# Interface mutations in a minibinder against a Cupriavidus GreA/GreB domain protein

## Target and site

The target is a Cupriavidus protein containing the C-terminal domain of the GreA/GreB transcription elongation factors.

Target sequence: MTKIPLLTDLDAARLRTRASRAIARPHYGAALSRFLRRAEILPVGHMPADVVTMFTRFVCIDLTRRQKMIWTLVYPEETDHSLGRICIFSPAALALLGSREGDLAPCSPAPDILLELQVQRILFQPEAAGIPEMDRCAVWC

The 85-residue helical minibinder starts as: GEEEDKEEERELVRRLLKMSPKEMRKAIRKLKRELRRTPEDDDRDRGRIEKLIEIAFFFQHQKFGGPYTPEELVENARLEAEEEQ

Computed backbone of the complex, before any changes:
């Protein structure tokens, strides 16, 4: 709540489109609306390289259990938990979107569970790689 | 309603915390099967089940770093070949 997430104008538009299609599932829409009101929207060319954006692959750690995870944030149609491709509408993913290396992302993945995840390192960011319009994970992601 | 859904999620978490990796994969497959059986226009029930699945995946990663060890990845490739329909 204290940190303002950074989000590209492209990802903001894509997220709004997905929210419209998910309107019959209000828990996704409400969480996303709250996120978008908090986010600072930047042009794609101004996105720092150390921010978790859509299709960014990164290392994060669960500070409670000290477990490292290697995740990529994706849209629902690209979800693949065996490859660490985590749907953006999951509770943990929204807490991480827009975070920078070193940031703490508190999240509540289930009732009565409160965790802090920390973004440790960006491994691949589409914006930094010069392909900000990337809209699906290929084998190289 | 909402309080019943939250209690269901709490019960799932209590079970997930005690599960082995194999048990957790089985539980997730069962939830996915339930989702496939739920009518496409039943948004409330589909949303409820989808959330249970995401909770289970979260704990799979939080407890074990992901769904499979290297050894299990080899075994899964073999099993997937056997599961072709």
């Amino acid at each position: 709540m204290t940190k303002i997430p950074l989000l590209t104008d492209l990802d903001a538009a894509r997220l709004r489109t997905r929210a419209s299609r998910a309107i019959a599932r209000p828990h996704y829409g409400a969480a996303l609306s709250r996120f978008l009101r908090r986010a600072e929207i930047l042009p794609v060319g101004h996105m720092p390289a150390d921010v978790v954006t859509m299709f960014t692959r990164f290392v994060c750690i669960d500070l409670t259990r000290r477990q490292k995870m290697i995740w990529t944030l994706v849209y629902p149609e690209e979800t693949d938990h065996s490859l660490g491709r985590i749907c953006i509408f999951s509770p943990a993913a929204l807490a991480l979107l827009g975070s920078r290396e070193g940031d703490l992302a508190p999240c509540s993945p289930a009732p009565d569970i409160l965790l802090e995840l920390q973004v440790q390192r960006i491994l691949f960011q589409p914006e930094a790689a010069g392909i900000p319009e990337m809209d699906r994970c290929a084998v190289w992601c | 309603g909402e309080e019943e859904d939250k209690e269901e999620e709490r019960e799932l978490v209590r079970r997930l915390l005690k599960m082995s990796p194999k048990e957790m994969r089985k539980a997730i497959r069962k939830l996915k099967r339930e989702l496939r059986r739920t009518p496409e226009d039943d948004d409330r029930d589909r949303g409820r089940i989808e959330k249970l699945i995401e909770i289970a995946f979260f704990f799979q990663h939080q407890k074990f770093g992901g769904p499979y060890t290297p050894e299990e990845l080899v075994e899964n490739a073999r099993l997937e070949a056997e599961e072709e329909q």

The site combines nonpolar target residues, including W71, P91, A92, P109 and L115, with polar ones such as R25, D62, R65, H81 and S82. Binder helix 3 supplies most of the starting contacts, while helix 1 lies against the target loop from P111 to I113. All structures and effects on binding described here are computed, so they are plausible estimates and not measurements.

Each mutant is compared with the parent sequence, the best design up to that point. Mutations are always in the binder, and target residues are identified as such.

## Helix 3 and the surface around target H81

E54D shortens a helix 3 glutamate that rests on target S90. The predicted effect on binding is strongly negative, and the starting design remains the parent sequence. The mutant cannot be placed reliably on the target, so there are no new contacts to explain the loss.

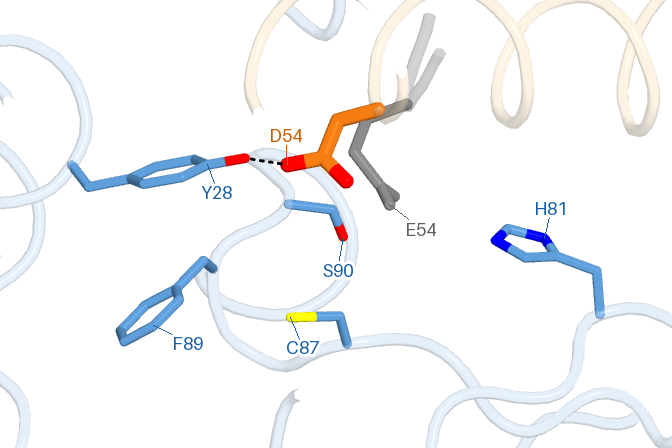
E54D near target Y28, H81 and S90, with the old side chain in gray, the new one in orange and target residues in blue. Throughout, dashed lines are the polar contacts of just the one model drawn; the description keeps to bonds found in a majority of the models.

E9Q, K51F, E54D and K63R are introduced together. Beforehand, E9 lies against target P111, K51 has no steady partner, E54 rests on target S90, and K63 grazes target R65 and Q67. With this set, we see much tighter predicted binding, and all four mutations enter the parent sequence. Q9 stays on target P111, F51 and D54 meet target P91, and R63 sits near target R65. D54 also touches target S90 and hydrogen bonds to target H81. An aromatic ring against proline is a plausible gain, but this mutant cannot apportion the credit. It does show that a mutation harmful alone can be carried in another background.

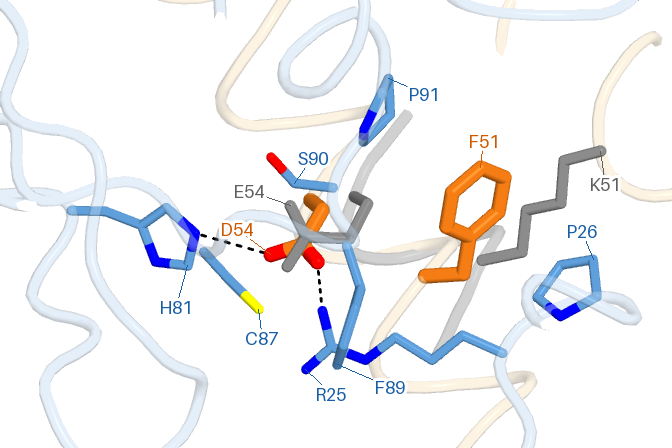
E54D and K51F with target R25, H81, S90 and P91.

The next mutant combines F57N, P67M, E75W and N76Q. F57 leans on target H81, and P67, in the loop after helix 3, covers target S82, L83 and G84. The two helix 4 residues make little or no contact. Scoring against the target places the mutant far below the parent sequence in predicted binding. No dependable binding geometry emerges. Losing the aromatic ring or the rigid proline could be responsible, although neither is tested separately here.

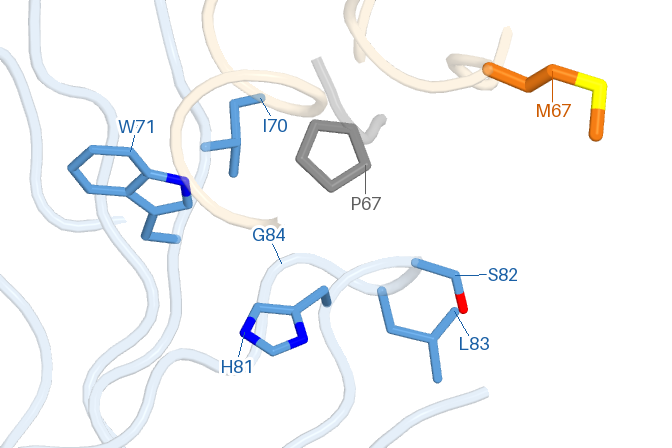
P67M, with the mutant laid onto the earlier design's pose, beside target I70, S82, L83 and G84.

F57Y adds a hydroxyl to the ring that touches target H81. Its predicted effect on binding is about neutral, and F57 is kept. Tyrosine holds the same contact, presumably because the ring is preserved. Elsewhere, binder E83 gains a salt bridge to target K68, while F59 leaves target I113.

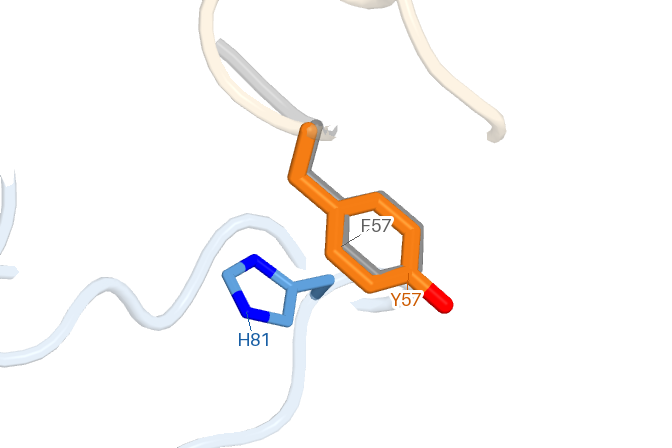
F57Y beside target H81.

D43T removes a negative charge early in helix 3, where the aspartate only brushes target A24. If we introduce it, we see essentially steady binding in the prediction, and the parent sequence stands. Threonine is equally peripheral, which may explain the indifference. A new hydrogen bond from binder E2 to target H27 brings no evident advantage.

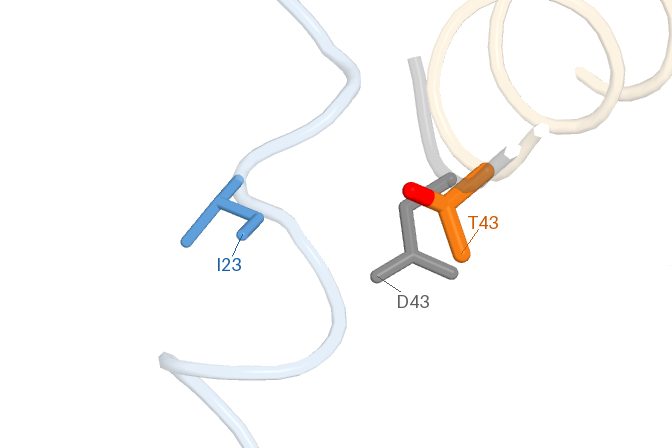
D43T near target I23.

D54S replaces the aspartate that hydrogen bonds to target H81 and lies against target S90 and P91. Scoring places its predicted binding above that of the parent sequence, and S54 is carried forward. Serine only skims those residues, while binder F58 gains contact with target L117. A small neutral residue may avoid the cost of partly burying a carboxylate and let the helix settle better, outweighing the lost hydrogen bond.

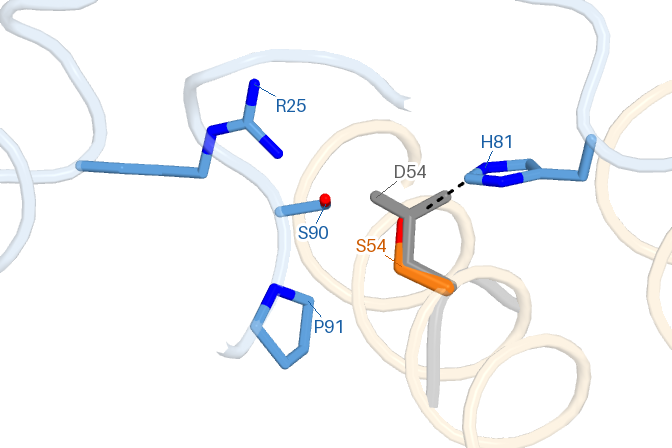
D54S with target R25, H81, S90 and P91.

## Helices 2 and 3 opposite target S82 and R25

K32S shortens a helix 2 lysine that has only marginal contact with target S82. The modelled effect on binding is negative, so K32 stays. Serine finds no steady partner, and the binder loop rearranges: G66 loses its backbone hydrogen bond to target I70, and P67 moves from target I70 and L83 to target S82. The lysine may therefore support the interface indirectly.

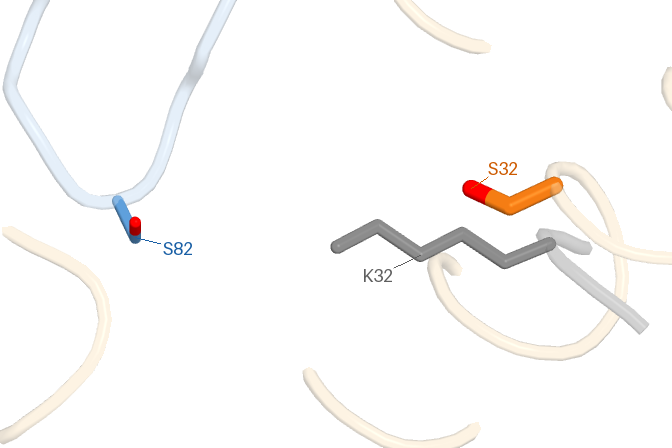
K32S near target S82.

F57Y is now made in the parent sequence carrying S54, where F57 still rests on target H81. With the hydroxyl added, we see looser predicted binding, and phenylalanine is retained. Y57 keeps the ring contact, but I55 leaves target A110, F58 leaves target L117, and H61 loses its hydrogen bond to the backbone of target H81. The helix as now seated seems less able to accommodate a substitution it tolerated earlier.

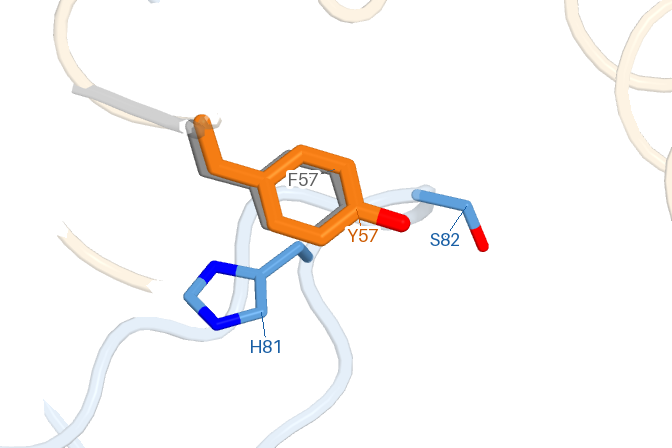
F57Y with target H81 and S82.

G47D puts a carboxylate on a helix 3 glycine that scarcely reaches target R25. Scoring puts its expected binding far below that of the parent sequence. D47 forms a salt bridge with target R25 and a hydrogen bond to target H27. Farther along the binder, however, P67 leaves target I70, and Y68 loses its packing and backbone hydrogen bond with target S82. The new polar contacts plausibly come at the expense of more valuable ones in the loop.

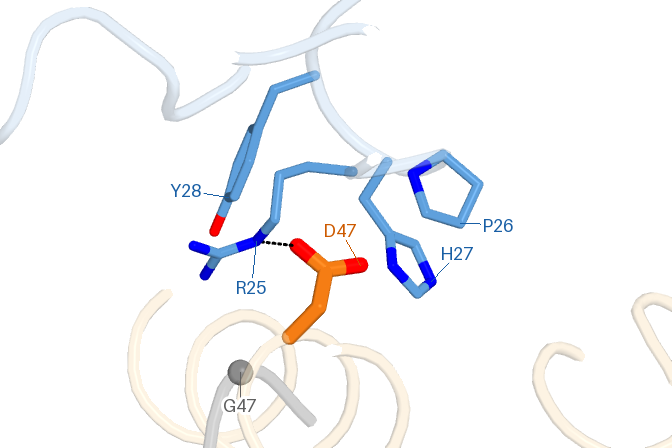
G47D with target R25, P26, H27 and Y28.

## The end of helix 3 and the adjoining loop

R63K restores the starting lysine in place of an arginine that lies close to the likewise positive target R65. The predicted effect on binding is strongly negative, and R63 is kept. Lysine makes only glancing contact with target R65 and Q67, and the binder shifts. V13 and F59 leave target I113, and G66 loses its backbone bond to target I70. Since charge is unchanged, the difference may lie in arginine's flat guanidinium group, which can stack against another arginine. This reversion suggests that K63R contributes to the earlier combined gain.

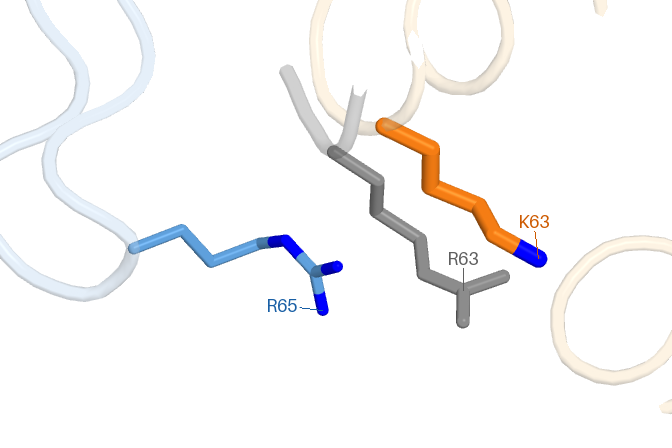
R63K beside target R65.

F58V, H61W, R63Q and Y68E are combined. F58 sits among target W71, A92, P109, L115 and L117. H61 touches target M69 and hydrogen bonds to target W71 and the backbone of target H81. R63 neighbours target R65, and Y68 pairs its backbone with that of target S82. If we introduce all four, we expect far looser binding, and none is adopted. The prediction yields no trustworthy placement. Shrinking F58 would probably leave a hydrophobic cavity, but any of the mutations could contribute.

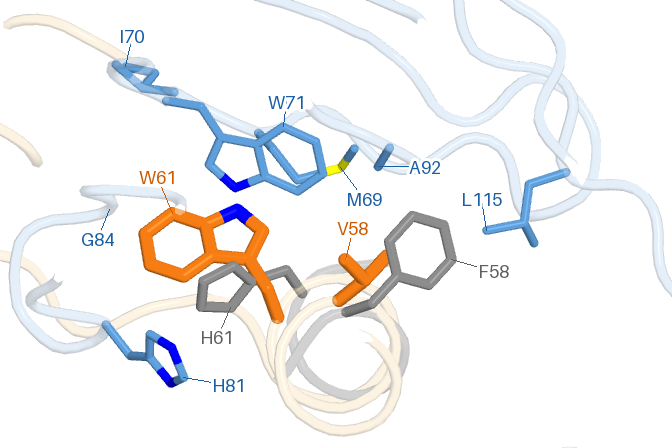
H61W and F58V with target M69, W71, H81, A92 and L115.

P67H replaces the loop proline that lies against target I70 and L83. Scoring ranks its modelled binding far below that of the parent sequence. Histidine makes no lasting contact, the binder moves, and the backbone hydrogen bonds from G66 to target I70 and from Y68 to target S82 disappear. Proline restricts backbone rotation, so it probably holds both neighbours in position as well as supplying its own nonpolar contact.

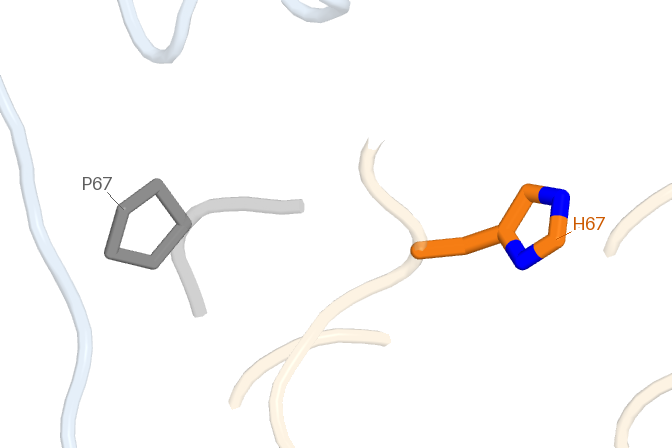
P67H, with the old binder laid onto the new pose and no target residue close enough to be drawn.

## The contact face and flanks of helix 3

Q60Y places an aromatic ring at a helix 3 position with no steady target contact. The computed effect on binding is positive, and Y60 joins the parent sequence. Tyrosine does not engage the target either. In helix 1, R10 gains packing against target D112, while V13 leaves target I113. These contacts do not explain the gain, although better support for the binder's own fold is one possibility.

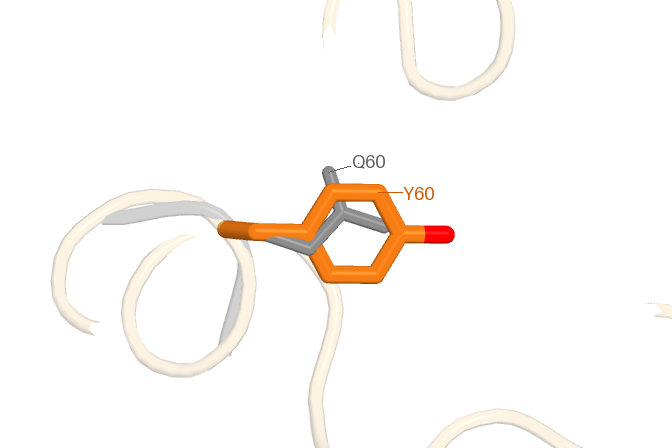
Q60Y, with no target residue near enough to be shown.

S54E returns the starting glutamate to a position where serine now touches target P91. On introducing it, we see much looser predicted binding, and serine stays. E54 hydrogen bonds to target H81 and presses against target H81 and S90, while F57 loses target S82. Both acidic residues have now made this hydrogen bond and fared worse than serine, suggesting that their bulk or charge costs more than the bond returns.

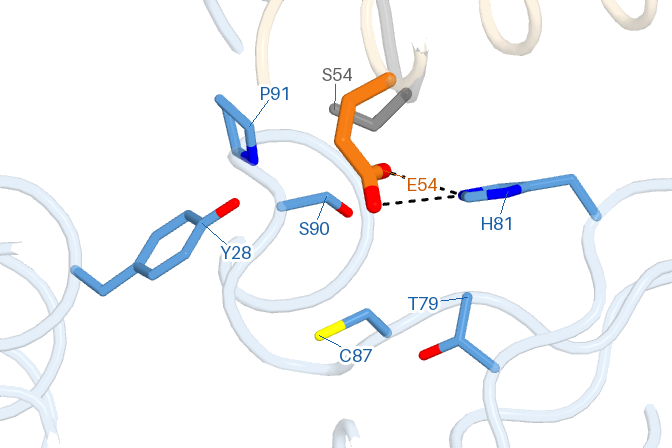
S54E with target Y28, H81, S90 and P91.

H61V removes the imidazole that lies on target M69 and W71 and hydrogen bonds to target W71 and the backbone of target H81. Scoring leaves the mutant far below the parent sequence in predicted binding. Valine retains only the contact with target M69. F58 also leaves target L117, and G66 and P67 detach from target I70. A short nonpolar side chain cannot replace the histidine's hydrogen bonds, which appear to help anchor both helix and loop.

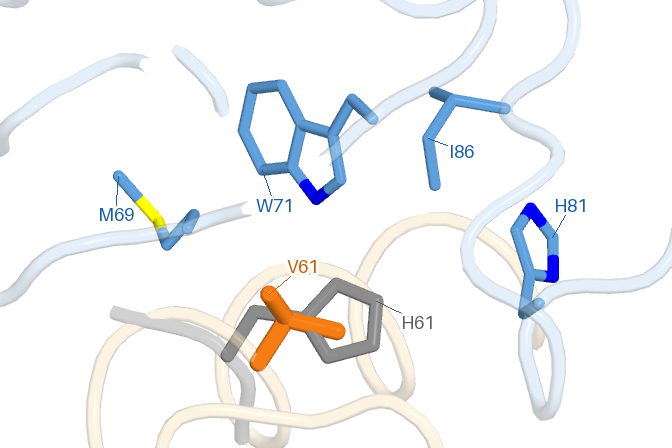
H61V with target M69, W71, H81 and I86.

F51H exchanges the ring that rests on target Y28 and P91 for a smaller, more polar one. The expected effect on binding is roughly neutral, and F51 remains. H51 keeps target P91 but not target Y28, and R10 loses its packing on target D112. A flat ring against the proline may be most of what this position needs.

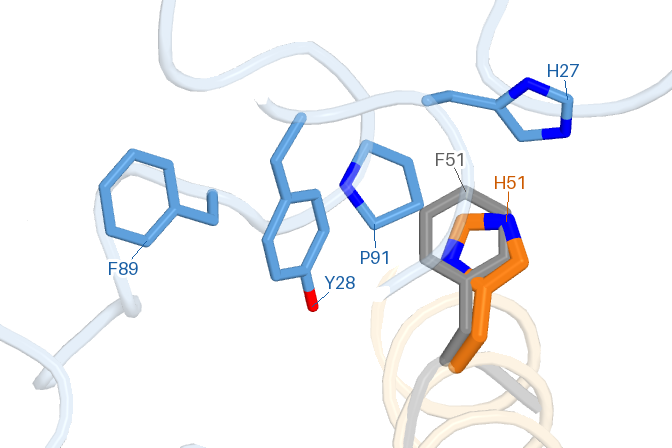
F51H with target H27, Y28, F89 and P91.

R48F replaces a helix 3 arginine that has no consistent partner on the target. If we introduce it, the prediction is far looser binding, so R48 is retained. Phenylalanine also finds no partner, and R10 loses its packing on target D112. That same loss is tolerated with F51H, so the contacts leave this result unexplained. The arginine may matter within the binder itself.

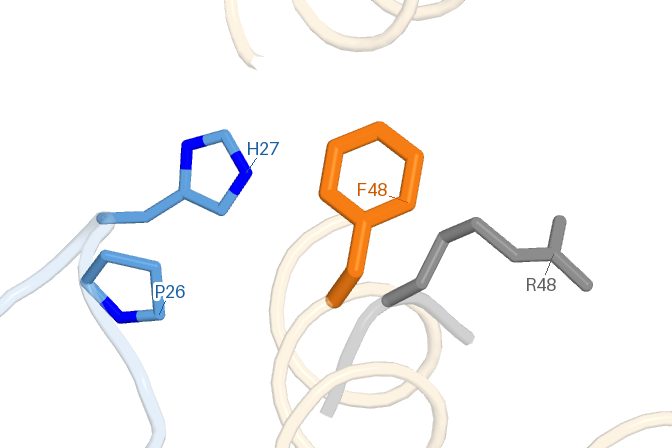
R48F near target P26 and H27.

R44Q, S54N, Q62V and G65Y are made together. R44 has no steady contact, S54 touches target P91, and G65 just reaches target Q67 and K68. Binder Q62 hydrogen bonds to target D62 and lies against target R65. Scoring places predicted binding far below that of the parent sequence. The mutant has no reliable bound arrangement. Valine is a poor helix former and cannot make the glutamine's hydrogen bond, and replacing glycine may strain the loop, but the causes cannot be separated.

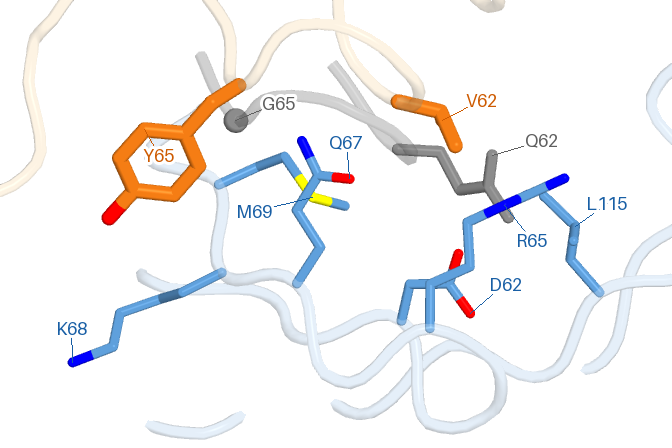
Q62V and G65Y with target D62, R65, Q67 and K68.

F51R, F57W, H61W and Q62L alter the contact face of helix 3. F51 meets target Y28 and P91, F57 meets target H81 and S82, H61 links target W71 to the backbone of target H81, and Q62 hydrogen bonds to target D62. Their joint effect on predicted binding is strongly negative, and the parent sequence is unchanged. R51 gains a hydrogen bond to the backbone of target P109, W57 keeps the old contacts, W61 adds target G84, and L62 adds target L115. However, the hydrogen bonds to target W71 and D62 vanish, and F58 leaves target L117. Extra packing seems not to compensate, though no single mutation can be blamed.

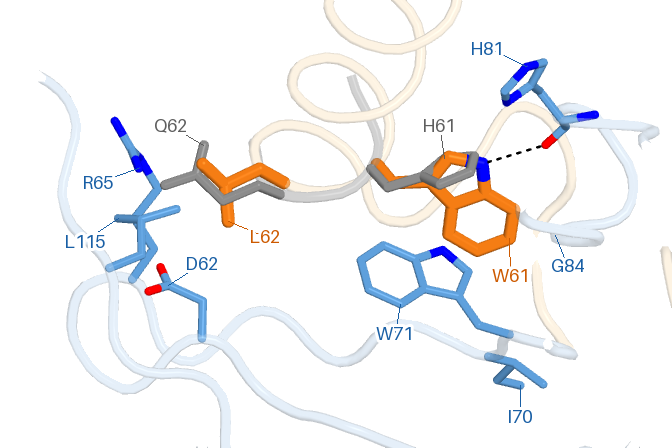
H61W and Q62L with target D62, R65, W71, H81, G84 and L115.

## The complete interface

The best design overall carries E9Q, K51F, E54S, Q60Y and K63R. It is predicted to bind far better than the starting design, with a confidently modelled interface.

Final sequence: GEEEDKEEQRELVRRLLKMSPKEMRKAIRKLKRELRRTPEDDDRDRGRIEFLISIAFFFYHQRFGGPYTPEELVENARLEAEEEQ

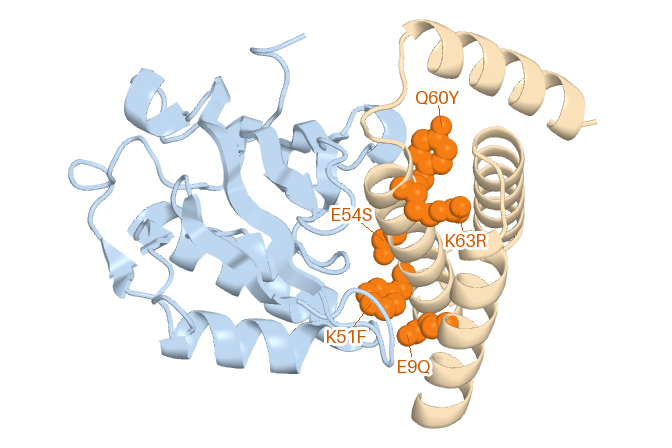
The whole final complex, with the target in pale blue, the binder in pale orange and side chains that differ from the start as orange spheres.

The predictions favor an interface carried by helix 3. F58 occupies the nonpolar patch around target W71 and L115, with F59 alongside on target P109, A110 and I113, although neither is mutated alone. Histidine suits position 61, where it combines packing with hydrogen bonds to target W71 and H81. Phenylalanine is the safer ring at 57, either phenylalanine or histidine serves at 51, and small, neutral serine is preferred at 54. Arginine outperforms lysine at 63 beside target R65. Q62 supplies a polar partner for target D62, and helix 1 covers target P111 and D112, roles inferred mainly from the modelled contacts.

The predictions also favor a loop with proline at 67, flanked by G66 and Y68 in backbone pairing with target I70 and S82. K32, R48 and Y60 are worth keeping despite little or no direct contact. Changes to avoid in this design are acidic residues at 47 and 54, a short nonpolar residue at 61, and substitutions that gain a local contact while displacing the loop.